Substitutions in a minibinder against an Amycolatopsis anti-sigma factor antagonist

The target is an anti-sigma factor antagonist from Amycolatopsis, or possibly one domain of it.

Target sequence: MHTLNDVRIEAELRQDGILLARTAGELDALGAPVLRDYLDTGLGTSDFVLDLEDVTFLGSSGLQVLLDTDAATTRRGQRWAVVGSHRAVTRPIELTGLAGLLPLRPDVPAAISWLTLPRPAAAAH

Starting binder sequence: PTLEELLKDIPKDDREYLIEFLKEGVEAVREKYREELKKGKLSKKTKEEIIKELSKIANRDKVFKEQGIAPEVKKVLIKMFEEN

All structures and binding outcomes here are predictions, with no experimental measurements behind them.

1. Variant E20V. Predicted outcome: essentially no change in affinity. In helix 2 of the binder, E20 rests against target F57, and valine keeps that contact. Nearby, binder E24 loses its packing against target S60 and its hydrogen bond to the backbone of S61. A small hydrophobic side chain seems to offer no net advantage beside this aromatic ring, and the starting design remains the parent sequence.

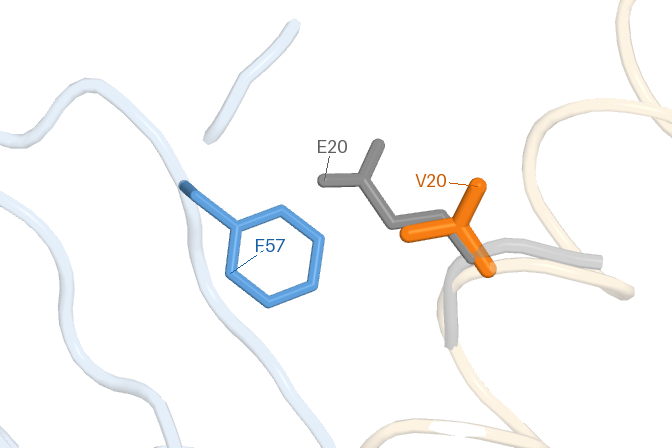
E20V beside target F57, with the old side chain in gray, the new one in orange and the target in blue. Only one of the repeated predictions is pictured each time, with dashes for its possible hydrogen bonds; the text goes by what most predictions agree on, which may be fewer bonds.

2. Binding-wise, the D13S variant is predicted to be about unchanged. Binder D13, in helix 2, has no stable contact with the target, whereas serine forms a hydrogen bond to target R87. Such a bond may do little more than replace bonds that both groups already make with water. The substitution is not kept.

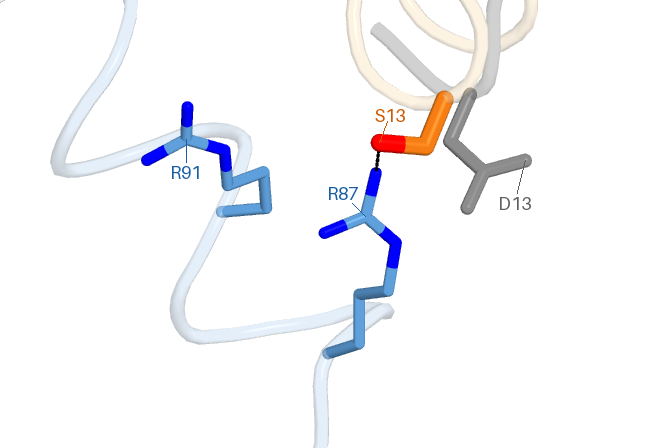
D13S with target R87 and R91.

3. Given R60M, the model would expect greatly improved binding. In helix 3, binder R60 hydrogen-bonds to target S60 and Q64 and leans on T96. Methionine gives up these contacts and settles against target S60 and L63, while binder E24 gains a hydrogen bond to the S60 side chain. A flexible nonpolar residue plausibly suits the leucine better, costs less to remove from water and frees the serine for another partner. R60M enters the parent sequence.

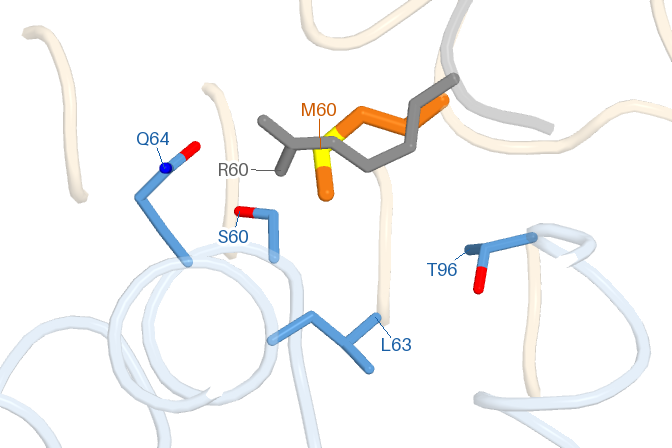
R60M with target S60, L63, Q64 and T96.

4. The complex with the binder bearing E24S is likely far looser than with the parent sequence. From helix 2, binder E24 lies against target D28, F57, G59 and S60. It also hydrogen-bonds to the backbone of A29, S60 and S61 and to both serine side chains. The variant cannot be placed reliably on the target, so its contacts are unknown, but serine is probably too short to stand in for the carboxylate in this network. E24 stays.

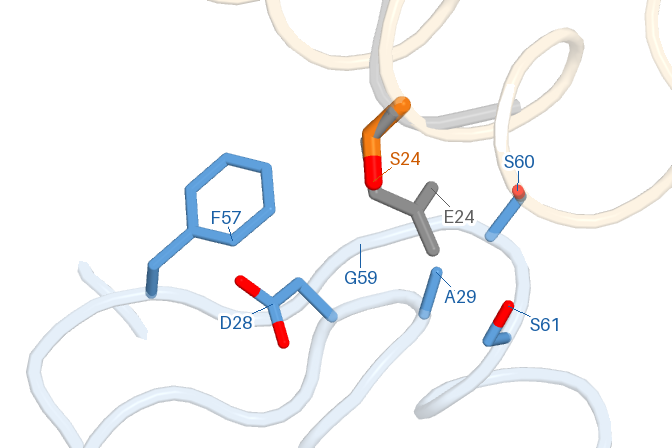
E24S with target D28, A29, F57, G59, S60 and S61.

5. D14W is a large predicted loss for binding. Binder D14, in helix 2, forms a salt bridge with target R91 and touches L95. Tryptophan lies against both residues but cannot pair with the arginine's charge. Binder Y17 gains contact with target R91, and binder E24 loses its packing against target S60. The added nonpolar surface apparently fails to repay the lost salt bridge, so D14 is retained.

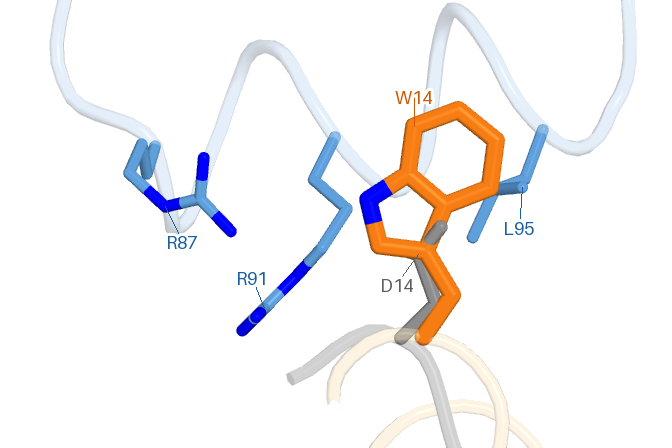
D14W with target R87, R91 and L95.

6. Variant K62V. Predicted outcome: about the same affinity. Binder K62, in helix 4, makes a backbone-to-backbone hydrogen bond with target L95 and sits against G97. Valine preserves the bond and contacts target T96 instead of G97. This suggests that neither the charge nor the length of lysine matters much here. The parent sequence keeps K62.

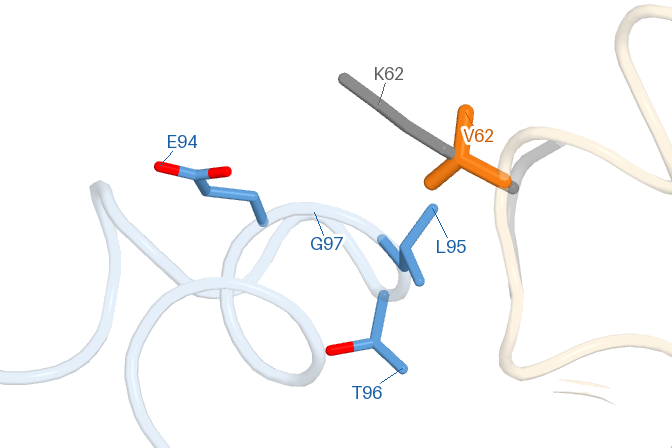
K62V with target E94, L95, T96 and G97.

7. In terms of predicted binding, the F21Y variant is severely impaired. Binder F21, in helix 2, covers target G59, S60 and L63, and tyrosine meets the same residues. However, binder E24 and M60 both lose their packing against target S60. The extra hydroxyl may crowd this site or be buried without a hydrogen-bond partner. F21 stays.

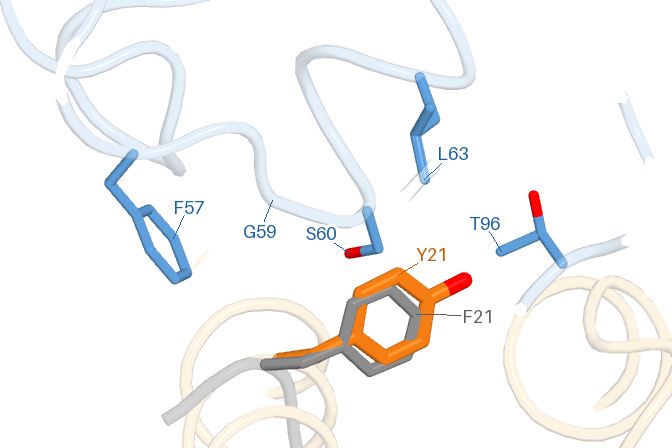
F21Y with target F57, G59, S60, L63 and T96.

8. Given V63K, the model would expect sharply diminished binding. Binder V63, in helix 4, only grazes target L95, and lysine finds no lasting contact. Binder E24 no longer rests against target S60, nor binder M60 against target L63. The direct contact explains little, though a long charged side chain might disturb the binder's own packing behind the interface. The substitution is dropped.

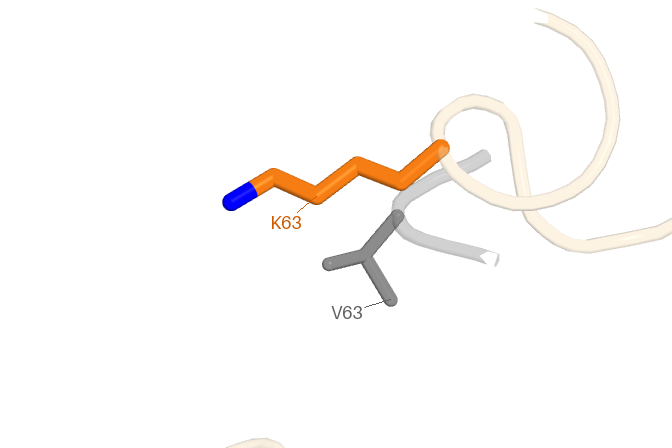
V63K, with no target residue close enough to be drawn.

9. The target likely forms a tighter complex with the binder bearing E31L than with the parent sequence. Binder E31, in helix 2, makes no persistent target contact. Leucine reaches A29 in a target loop, and binder K62 gains contact with target T96. Covering the alanine's methyl group with a nonpolar side chain probably extends the hydrophobic interface. E31L is carried forward with R60M.

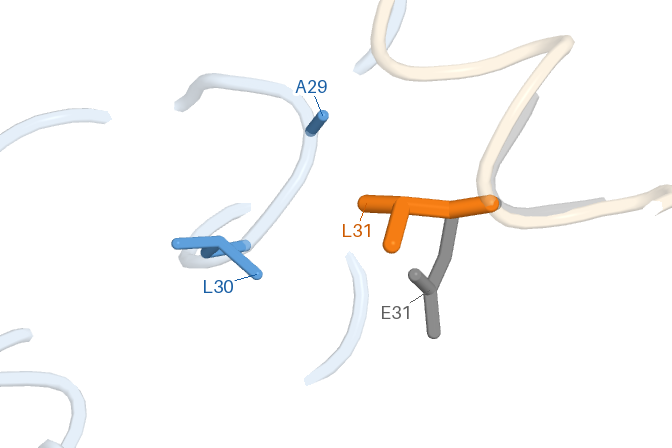
E31L with target A29 and L30.

10. E20I is computed to be a large loss for binding. Isoleucine in binder helix 2 touches target F57 just as glutamate does, and no other contact changes. The contacts do not explain this result. Lost charge alone is an unlikely reason, since E20V is neutral, although in an earlier parent sequence. E20 is retained.

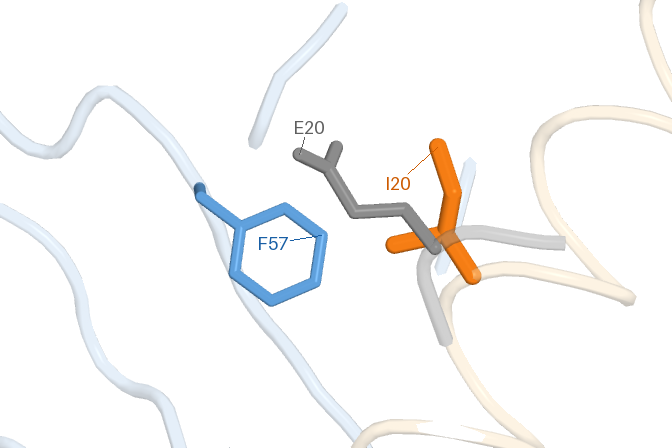
E20I beside target F57.

11. Variant Y17F. Predicted outcome: a large loss of affinity. Binder Y17, in helix 2, nestles among target F57, P92 and L95 and hydrogen-bonds to the backbone of L58. Phenylalanine loses all of these and touches target R91 instead, while binder M60 shifts from target L63 to T96. The two side chains differ only by a hydroxyl, so its hydrogen bond appears to hold the ring in place. Y17 stays.

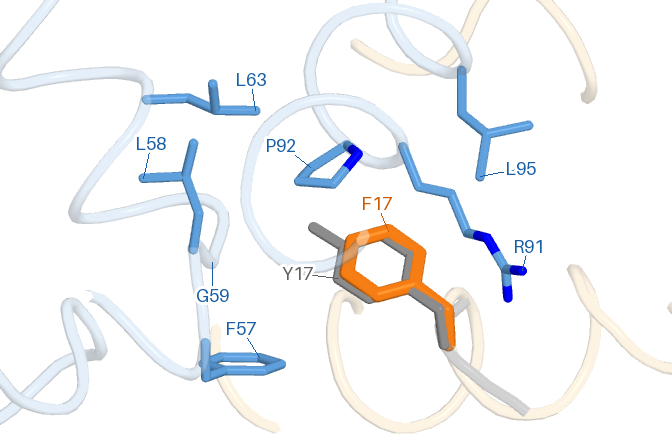
Y17F with target F57, L58, R91, P92 and L95.

12. For binding, the D61T variant is modelled as essentially unchanged. Binder position 61 lies in the loop between helices 3 and 4, where aspartate and threonine alike only brush target L95 and T96. Binder F21 gains contact with T96 as binder K62 loses it. Removing the charge seems to bring little by itself, and the parent sequence is left as it is.

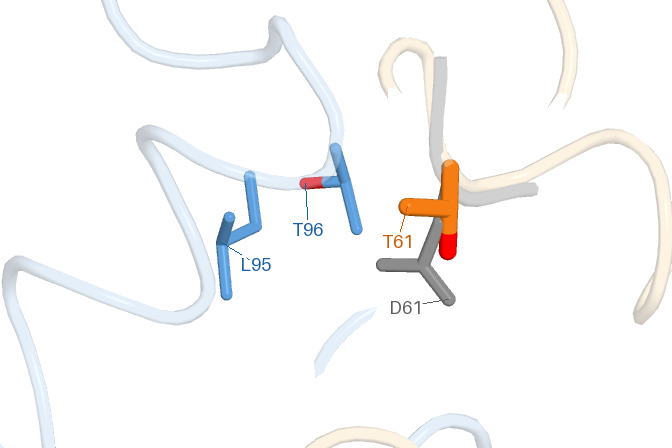
D61T with target L95 and T96.

13. With L18Y, the model would expect much weaker binding. Binder L18, in helix 2, meets target L95. Tyrosine keeps that contact and adds a hydrogen bond to the L95 backbone, and binder F21 gains contact with target T96. However, binder K62 loses its own bond to L95, while binder Y17 and E24 lose packing against target F57 and S60, respectively. The larger ring seems to unsettle its neighbors, and L18 is kept.

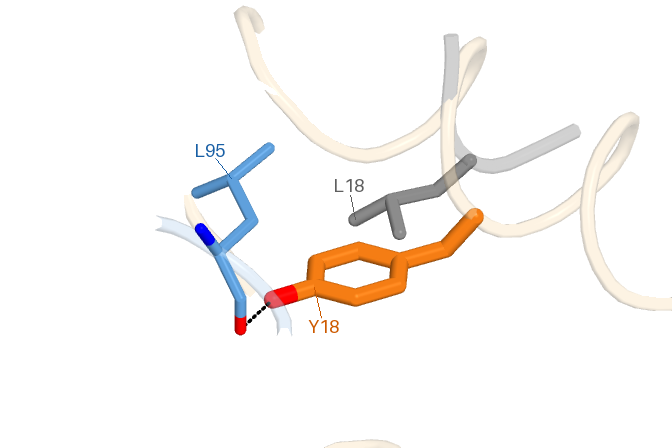
L18Y beside target L95.

14. The complex with the binder bearing D61P is likely tighter than with the parent sequence. Like aspartate, proline in this binder loop only skims target L95 and T96, and binder K62 loses contact with T96, so the contacts do not explain the gain. Proline restricts the backbone and may hold the loop in a shape suited to binding, which would also fit the neutral result for threonine. D61P joins E31L/R60M in the parent sequence.

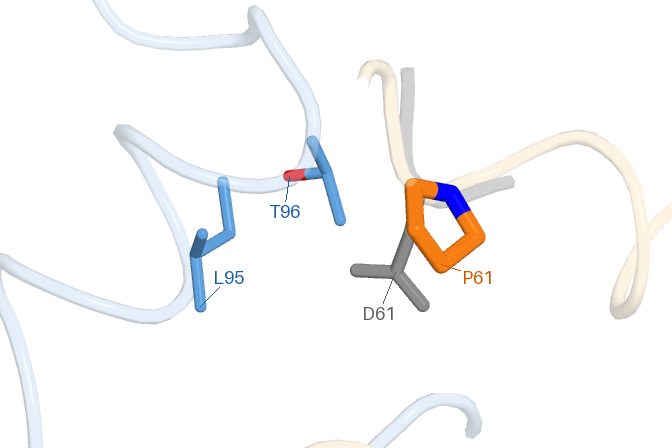
D61P with target L95 and T96.

15. Y17N is a large predicted loss for binding. Asparagine in binder helix 2 touches only target R91, giving up tyrosine's contacts with F57, P92 and L95 and its bond to the L58 backbone. Together with Y17F, this suggests that the site needs both a ring and a polar group held at its far end. The parent sequence keeps Y17.

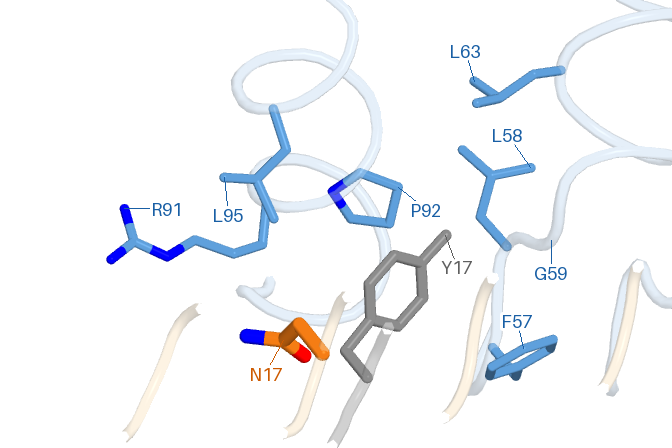
Y17N with target F57, L58, R91, P92 and L95.

16. Variant I57H. Predicted outcome: a steep drop in affinity. Binder I57, in helix 3, makes only glancing contact with target S60. Histidine presses against that serine and hydrogen-bonds to it, while binder E24 loses its packing there. The polar ring may intrude on the network around E24 or fit poorly between the binder's helices. I57 stays.

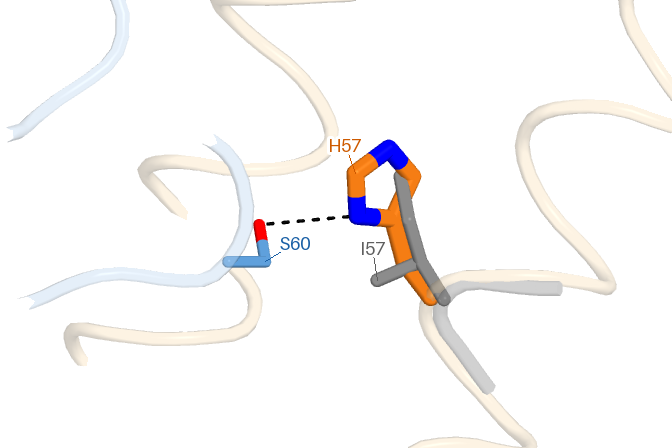
I57H beside target S60.

17. Binding-wise, the K62P variant is expected to be about unchanged. Proline in binder helix 4 has no amide hydrogen to donate, and the backbone bond to target L95 disappears. It keeps lysine's contact with target G97 and adds T96, while binder M60 loses contact with target S60. Either the bond contributes little, or proline's rigidity and packing compensate for it. The substitution is not kept.

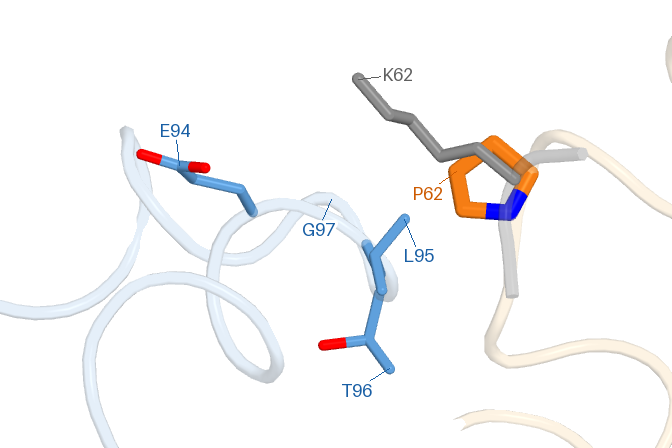
K62P with target E94, L95, T96 and G97.

18. Given F21V, the model would expect diminished binding. In the current parent sequence, F21 of binder helix 2 lies over target G59, S60 and T96. Valine keeps G59 and S60 and picks up target F57, but no longer reaches T96. A small branched side chain probably covers the surface around the glycine less fully than a flat ring. F21 is retained.

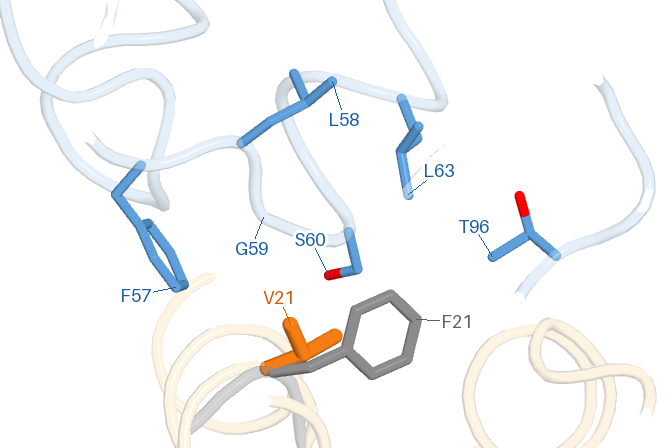
F21V with target F57, G59, S60 and T96.

The best design overall is E31L/R60M/D61P. It is predicted to bind far better than the starting design, and its interface is modelled with confidence.

Final binder sequence: PTLEELLKDIPKDDREYLIEFLKEGVEAVRLKYREELKKGKLSKKTKEEIIKELSKIANMPKVFKEQGIAPEVKKVLIKMFEEN

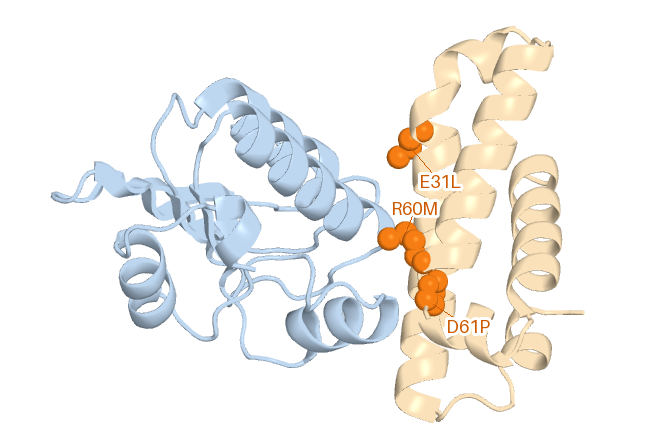
The whole final complex, with the target in pale blue, the binder in pale orange and the side chains of E31L/R60M/D61P as orange spheres.

The predictions favor a binder whose helix 2 carries most of the interface. Position 24 calls for glutamate to hydrogen-bond with target A29, S60 and S61. Position 17 calls for tyrosine, with its ring among target F57, P92 and L95 and its hydroxyl at the L58 backbone. Phenylalanine is preferred at 21, over target G59 and S60, as are aspartate at 14, opposite target R91, and leucine at 18, against target L95.

Around this center, the predictions favor nonpolar side chains on the binder: methionine at 60 against target S60 and L63, leucine at 31 against target A29 and L30, and proline in the loop at 61. Binder positions 13 and 62 tolerate the substitutions tried, while position 20 tolerates valine but, in a later parent sequence, not isoleucine.

The predictions argue against shortening binder E24, removing the hydroxyl of Y17, adding one to F21 or shrinking it, placing bulky rings at 14 or 18, and putting polar or charged residues in place of I57 or V63. A new hydrogen bond is not enough on this target: D13S, L18Y and I57H each make one, and none improves predicted binding.